The binder covers a helical surface of the PTS lactose/cellobiose transporter subunit IIA from Erysipelotrichaceae, where hydrophobic side chains lie among polar and charged ones. It is a 112-residue nanobody, numbered sequentially along its chain, as is the target. Nothing here has been made or assayed; all structures and binding effects are predictions.

Target sequence: MNLEHAQTAMKIILHAGDAREKTMEALKALEVFNIEEAKKLLEQANDDMIKAHQVQTDALQAESRGEDLEYSILFSHAQDTCMCASSELNVALHLVELFDVVDERFKKLENK

Starting nanobody: EVQLVESGGGLVQAGGSLRLSCVASGITSLSYFMAWYRQPPGNERDWVATITPFGTKYADSVKGRFTVSRDNAKNTLYLQMNSLEPEDTATYYCWDYDTGIWGQGTLVTVSS

This is the structural model for those sequences.
């Protein structure tokens, strides 16, 4: 078992998982129209995604040098985790913008 | 099918400027996370910059000289390179983190 390769894949999964957690917390903030907190959490999720992508790219460069990636099932899971986190972040960003508009329209009605 | 095509490389004198383009096809919009990498002759690919929904991150070696921008209407990512140095000589690649694909690369040669 190549422990270094497994640790690299786990780093990707952990960083992408952190992004997914913060994205879910941002959605919870949206449930109560806390738009500022949601944006702050999504920015933190974005930082986690940068870390995950950096580790992923470094691992792919090692493979192009002919280094053995014996744990391709684990790297496949790492790739899937990154794609899920990225997709969830992208959707959450659109939801924040939508809720921001909806919140502004409610504020206008309440000031009548 | 998603494809990335880089262009705009060439020979340039030290201190000069060059603008690279990366045109994406097979998608309706550019991914939110995209990057530029470069591969100097005889070396590994080095990270140059990553554009994210919350801004662009740059390698220390290019900060203040290189700027990434995107034109979503044209599905095009740009790299503006100013104050070029011989050390910037490399094949430049566009990278899409969501699809995991590279472009074919465009060669930049900076002569002293």
């Amino acid at each position: 078992m190549n422990l270094e390769h497994a640790q690299t894949a786990m780093k990707i999964i952990l960083h992408a998982g952190d992004a997914r957690e913060k994205t879910m917390e941002a959605l919870k903030a949206l449930e109560v129209f806390n738009i500022e907190e949601a944006k702050k959490l999504l920015e933190q999720a974005n930082d986690d995604m940068i870390k995950a992508h950096q580790v992923q790219t470094d691992a792919l460069q090692a493979e192009s040098r002919g280094e053995d990636l014996e744990y391709s099932i684990l790297f496949s899971h790492a790739q899937d985790t990154c794609m899920c986190a990225s997709s969830e972040l992208n959707v959450a960003l659109h939801l924040v913008e939508l809720f921001d508009v909806v919140d502004e329209r409610f504020k206008k009605l309440e000031n009548k | 099918e998603v494809q990335l095509v880089e262009s705009g490389g060439g020979l340039v004198q030290a201190g000069g400027s060059l603008r690279l383009s990366c045109v994406a096809s097979g998608i309706t919009s550019l991914s939110y996370f995209m990057a530029w990498y470069r591969q100097p002759p005889g070396n590994e690919r080095d990270w140059v910059a990553t554009i994210t929904p919350f801004g662009t991150k740059y390698a220390d070696s290019v900060k203040g000289r290189f700027t990434v921008s995107r034109d979503n209407a044209k599905n095009t990512l740009y790299l503006q390179m100013n104050s070029l140095e011989p050390e910037d000589t490399a094949t430049y690649y566009c990278w899409d983190y969501d699809t995991g694909i590279w472009g074919q690369g465009t060669l930049v040669t900076v002569s002293s």

Each step mutates the reference, meaning the best design so far, and is compared with it. Mutations are always in the binder, and because several are made together, their individual effects can only be inferred.

Step 1 changes Tyr32 to Arg in CDR1 and Thr52 to Val in CDR2, and the modelled interface deteriorates sharply. In the reference, Tyr32 rests on target Asn90 and hydrogen-bonds to target His94, while Thr52 hydrogen-bonds to target Asn46 and touches target Ile50. Valine lacks the hydroxyl for that bond, and arginine replaces a ring with a flexible charge. Either may matter, but the variant has no reliable pose to inspect.

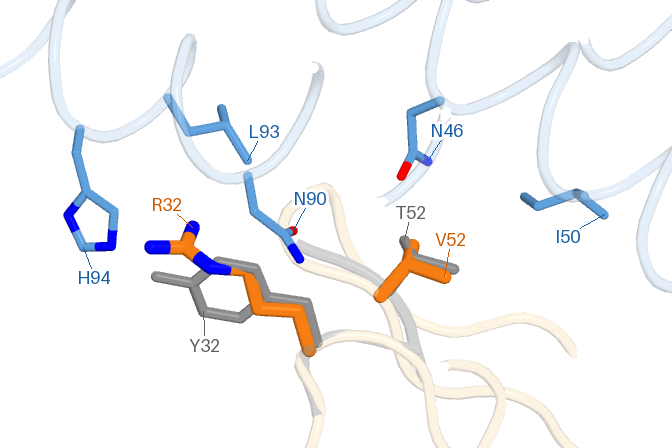
Tyr32 to Arg and Thr52 to Val, overlaid on the earlier pose near target Asn46, Asn90 and His94, with old side chains gray, new ones orange and target residues blue. Only one of the repeated predictions is pictured each time, with dashes for its possible hydrogen bonds; the text counts only contacts that most of the models share.

Step 2, Tyr32 to Trp with Thr52 to Asn, is predicted to destabilize the complex. The model cannot place this variant with confidence. Both residues keep some hydrogen-bonding ability but grow, so they may fit poorly beside target Asn90 and Asn46.

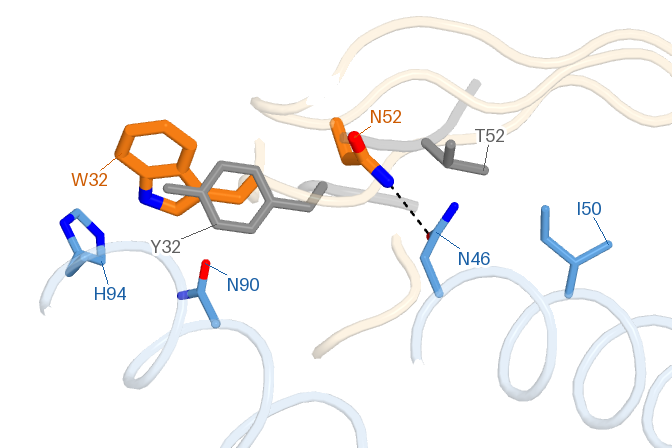
Tyr32 to Trp and Thr52 to Asn, with target Asn46, Ile50, Asn90 and His94.

Step 3 combines Tyr32 to Met, Phe33 to His and Pro53 to Ser, and the design is less likely to bind, by the model. Phe33 normally lies against target Asn46, Met49, His53 and Leu89, and Pro53 against target Leu93. More polar residues may suit these largely hydrophobic partners less well, although the new pose is uncertain.

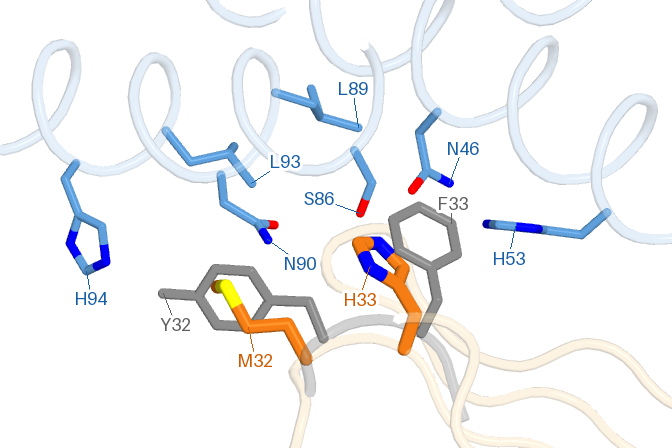
Tyr32 to Met and Phe33 to His, overlaid on the earlier pose near target His53, Leu89 and Asn90.

Step 4 changes Thr52 to Ser and, in CDR3, Tyr97 to Phe, leaving the modelled interface about as good as before. Serine keeps the hydrogen bond to target Asn46 but no longer reaches target Ile50. Phe97 retains target His53 and adds target Met49 and Cys82, while binder Trp95 gains the His53 contact that Phe33 loses. These exchanges appear to balance, and the reference stays.

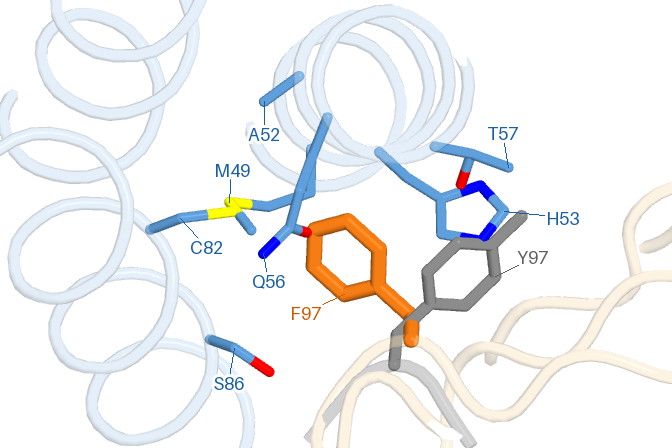
Tyr97 to Phe, with target Met49, His53 and Cys82.

With Phe54 to Val in CDR2 and Gly100 to Leu in CDR3, step 5 improves the modelled interface. Valine keeps target Asn46 and Leu93 while giving up Leu42 and Glu43. Where glycine had no steady contact, Leu100 packs against target Gln56, Leu60 and Gln79, and this added nonpolar surface is a plausible source of the gain. Binder Tyr32 and Phe33 also reach target Ser87 and Ser86, respectively. Both mutations enter the reference.

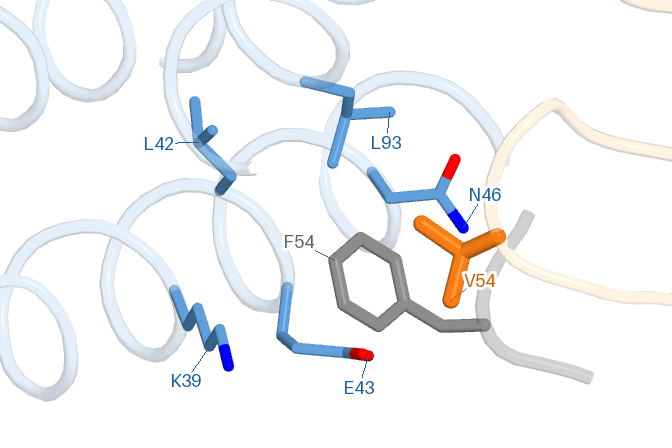
Phe54 to Val, with target Leu42, Glu43, Asn46 and Leu93.

Step 6 introduces Tyr32 to Phe, Thr52 to Ser and Lys57 to Arg, which together are predicted to stabilize the complex. Phe32 stays on target Ser87 and Asn90 without the tyrosine's hydrogen bond, and Ser52 still bonds to target Asn46. In CDR2, Arg57 keeps the lysine's contact with target Ile50 and adds salt bridges to target Glu43 and Asp47, probably because its broad guanidinium group can span the acids. Binder Tyr37 also gains a hydrogen bond to target Thr57. All three mutations are carried forward.

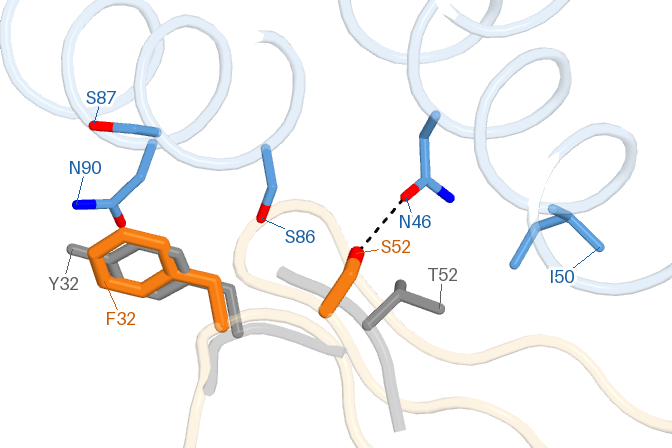
Tyr32 to Phe and Thr52 to Ser, with target Asn46, Ser87 and Asn90.

In step 7, Phe33 to Tyr and Val54 to Ile make binding much less likely, by the model. Tyr33 gains a hydrogen bond to target Asn46 but leaves target Leu89. Ile54 also leaves Leu89, reaching target Leu42 and Leu93 instead, and the bond from binder Tyr37 to target Thr57 disappears. Uncovering Leu89 may contribute, though the contacts do not clearly explain so large a loss.

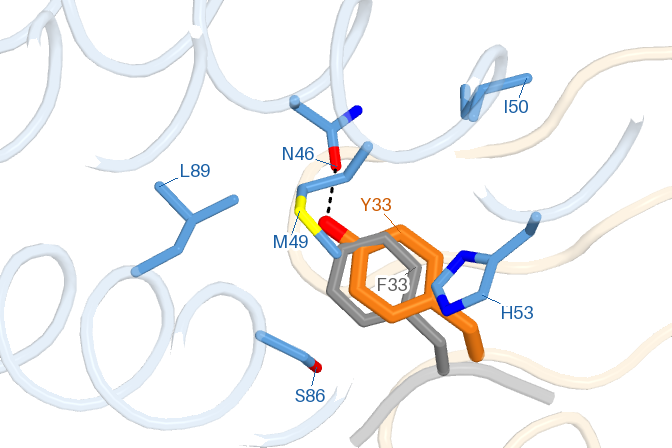
Phe33 to Tyr, with target Asn46, Met49, His53 and Leu89.

Step 8 makes Phe33 to Leu, Tyr97 to Asp and Leu100 to Trp, and the complex is predicted to be strongly destabilized. No dependable pose emerges. The rings that lay against target His53 are gone, and a much bulkier residue occupies the position beside target Leu60; any of these changes could be responsible.

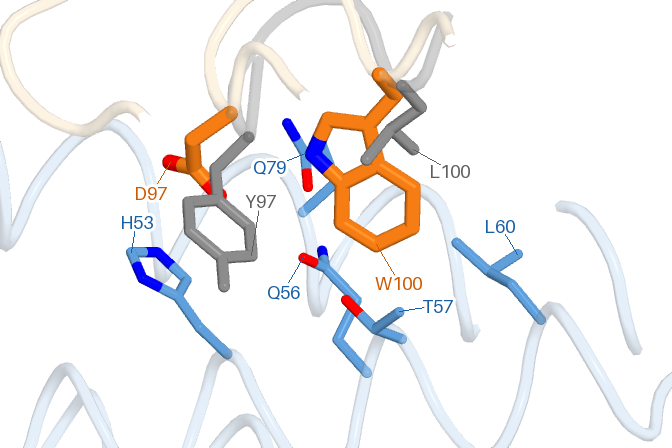
Tyr97 to Asp and Leu100 to Trp, overlaid on the earlier pose near target His53, Gln56 and Leu60.

Step 9 pairs Tyr97 to Asn with Leu100 to Tyr, and the modelled interface deteriorates greatly. Asn97 still touches target His53 and hydrogen-bonds to it, but the backbone bonds from binder residues 97 and 98 to target Gln79 are lost. Tyr100 keeps only target Gln56, leaving Leu60 and Gln79, which suggests that a large ring fits poorly here.

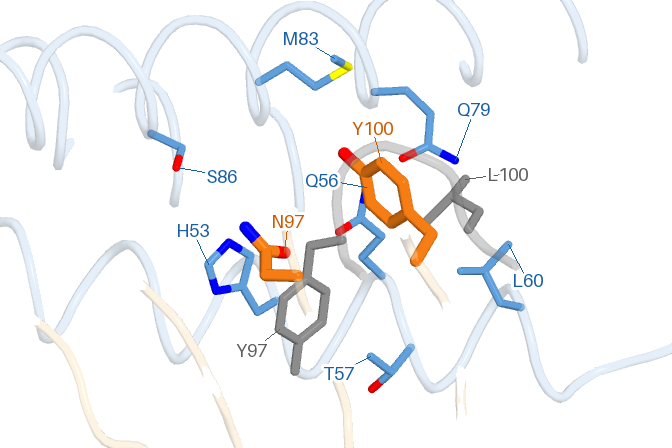
Tyr97 to Asn and Leu100 to Tyr, with target His53, Gln56, Leu60 and Gln79.

After Phe32 to Leu, Arg57 to Phe and Asp98 to Phe in step 10, the model finds binding far less likely. Phenylalanine cannot form the salt bridges to target Glu43 and Asp47. The other mutations alter residues lying on target Ser87, Asn90 and Met83, and without a trustworthy pose the effects cannot be separated.

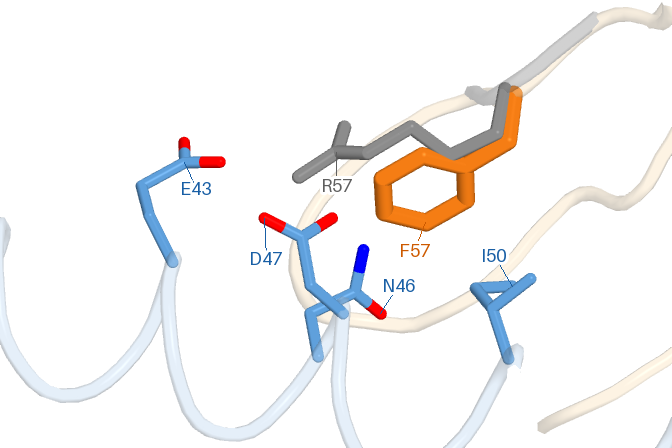
Arg57 to Phe, overlaid on the earlier pose near target Glu43, Asp47 and Ile50.

Step 11, Phe32 to Leu with Phe33 to Leu, is predicted to destabilize the complex. The binder shifts, moving residue 32 from target Ser87 and Asn90 to Leu93 and His94. Leu33 keeps only target Leu89, losing Met49, His53 and Ser86, and binder Glu44 comes near the like-charged target Asp58. The rings seem to seat CDR1 in a way that hydrophobicity alone does not.

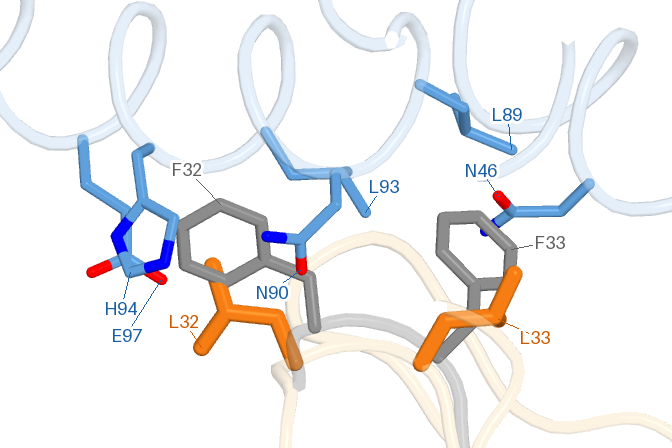
Phe32 to Leu and Phe33 to Leu, with the old binder overlaid on the new pose near target Leu89, Asn90, Leu93 and His94.

Step 12 changes Phe33 to Asn and Ser52 to Lys, and the modelled interface deteriorates severely, with no well-defined pose. Asparagine probably covers target Met49 and Leu89 poorly, while lysine puts a long, charged chain where a small hydroxyl met target Asn46.

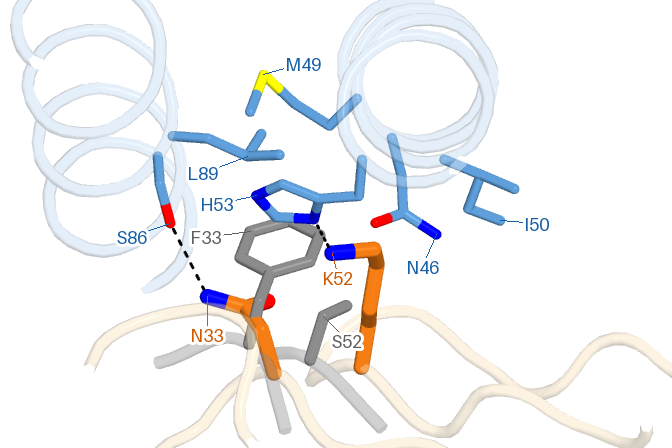
Phe33 to Asn and Ser52 to Lys, with target Asn46, Met49, His53 and Leu89.

In step 13, Arg57 to Lys and Leu100 to Gly are predicted to destabilize the complex greatly. Lysine still touches target Ile50 but forms neither salt bridge, so positive charge alone appears insufficient. Glycine abandons target Gln56 and Leu60 and only grazes Gln79. These reversions support the joint value of Arg57 and Leu100 without dividing the credit.

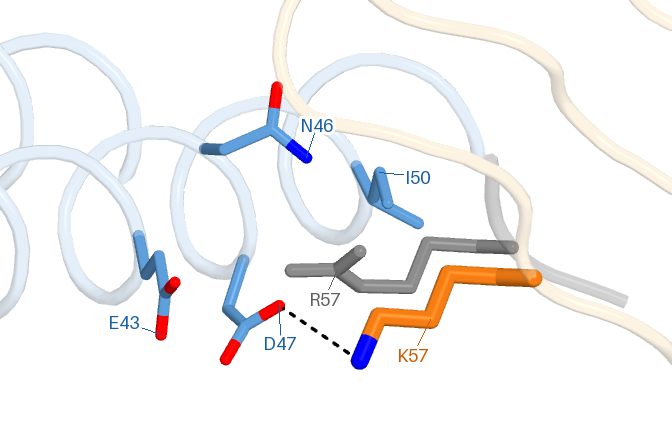
Arg57 to Lys, with target Glu43, Asp47 and Ile50.

Step 14 makes Phe32 to Ile and Phe33 to Ile, and the design is far less likely to bind, by the model. Its placement is uncertain. Short, branched side chains probably cannot reproduce the broad contact of the rings with target Met49, His53, Leu89 and Asn90.

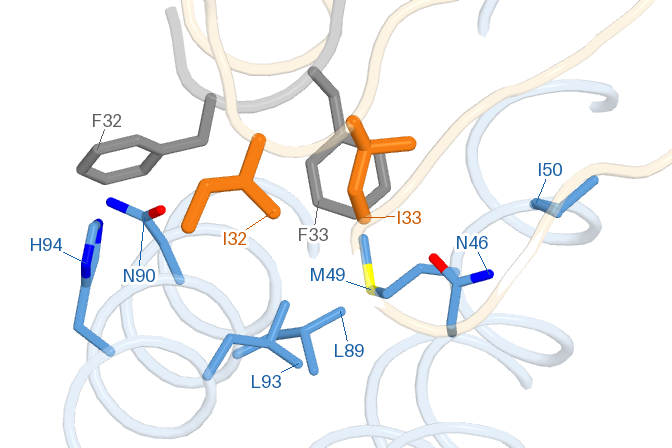
Phe32 to Ile and Phe33 to Ile, with target Met49, Leu89 and Asn90.

With Pro53 to Gly in CDR2 and Trp95 to His in CDR3, step 15 improves the modelled interface. Both positions lose contact: proline lay on target Asn90, whereas glycine just brushes target Leu93, and histidine scarcely reaches target Thr57, where tryptophan hydrogen-bonded to it and packed on target Leu60. Elsewhere, binder Phe32 exchanges target Ser87 for Leu89 and Leu93, and binder Trp47 meets target Ile50. The smaller residues may let these neighbours settle onto hydrophobic surface. This design becomes the reference.

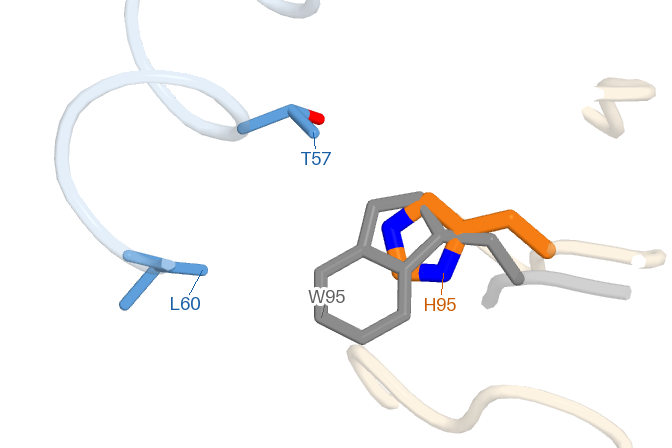
Trp95 to His, with target Thr57 and Leu60.

Step 16 combines Phe33 to Tyr, Val54 to Phe and Tyr97 to Glu, with essentially no predicted change in stability. Tyr33 again bonds to target Asn46 and leaves Leu89, while binder Ser52 loses its Asn46 bond. Phe54 trades target Glu43 for Leu42 but keeps Leu89 covered, which may explain the difference from step 7. Glu97 still rests on target His53, so a ring is not essential there. The reference is retained.

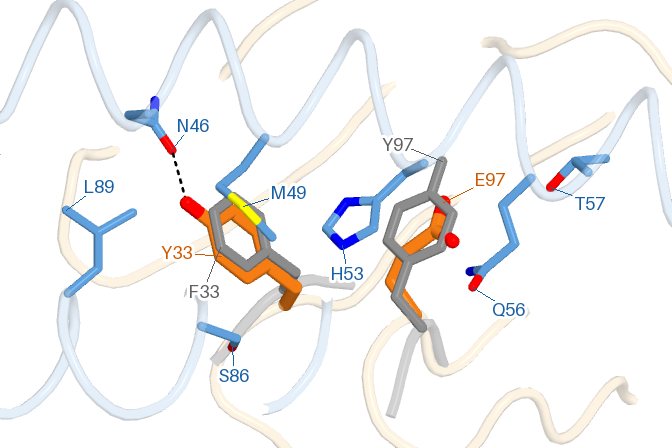
Phe33 to Tyr and Tyr97 to Glu, with target Asn46, His53 and Leu89.

Step 17, Thr50 to Val in CDR2 with Leu100 to Glu, leaves binding about equally likely, by the model. Valine touches target Ile50 as threonine did. Glu100 keeps target Leu60 and adds hydrogen bonds to target Gln56 and Thr57, but binder Tyr37 loses its bond to that threonine and binder Trp47 leaves target Ile50. Gains and losses seem to cancel, and neither mutation is kept.

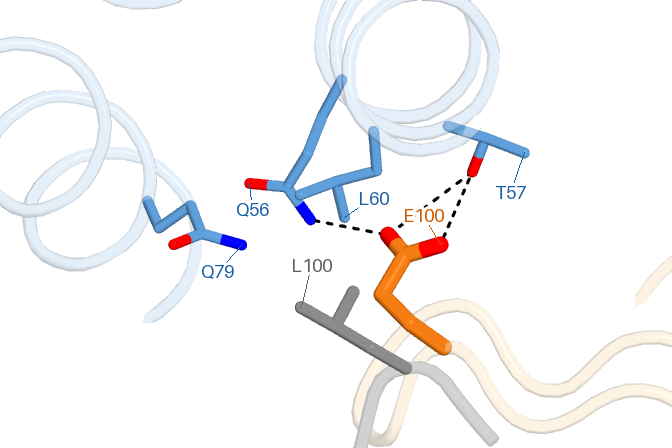
Leu100 to Glu, with target Gln56, Thr57 and Leu60.

The best design is that of step 15, carrying Phe32, Ser52, Gly53, Val54, Arg57, His95 and Leu100. Its interface is confidently modelled, and it is predicted to be far more likely to bind than the starting nanobody.

Final nanobody: EVQLVESGGGLVQAGGSLRLSCVASGITSLSFFMAWYRQPPGNERDWVATISGVGTRYADSVKGRFTVSRDNAKNTLYLQMNSLEPEDTATYYCHDYDTLIWGQGTLVTVSS

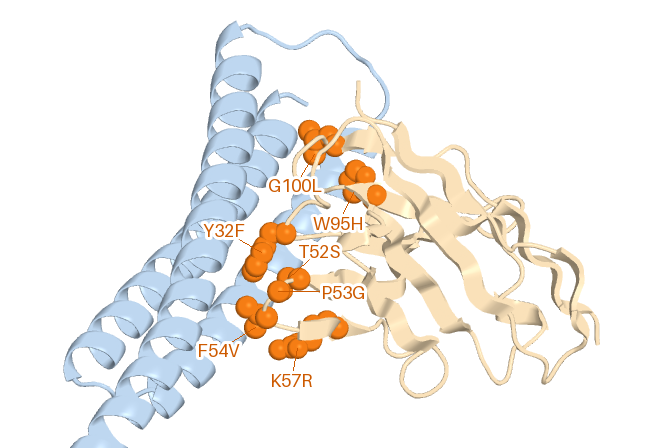
The final complex, with the target pale blue, the binder pale orange and side chains that differ from the start as orange spheres.

The predictions favor aromatic rings at binder positions 32 and 33, preferably phenylalanine, over target Met49, His53, Leu89, Asn90 and Leu93, with Val54 helping to cover the leucines. They favor a small hydroxyl residue at 52 for target Asn46, and arginine at 57 for target Glu43 and Asp47. Position 100 suits a medium-length side chain that reaches target Leu60, either leucine or glutamate. Framework Tyr37 and Trp102 rest on target Thr57, and Trp47 on target Ile50, while smaller residues at 53 and 95 are favored as a pair. The model disfavors combinations that remove the CDR1 rings, enlarge residue 52 or remove its hydroxyl, replace Arg57, or put glycine or a large aromatic at 100.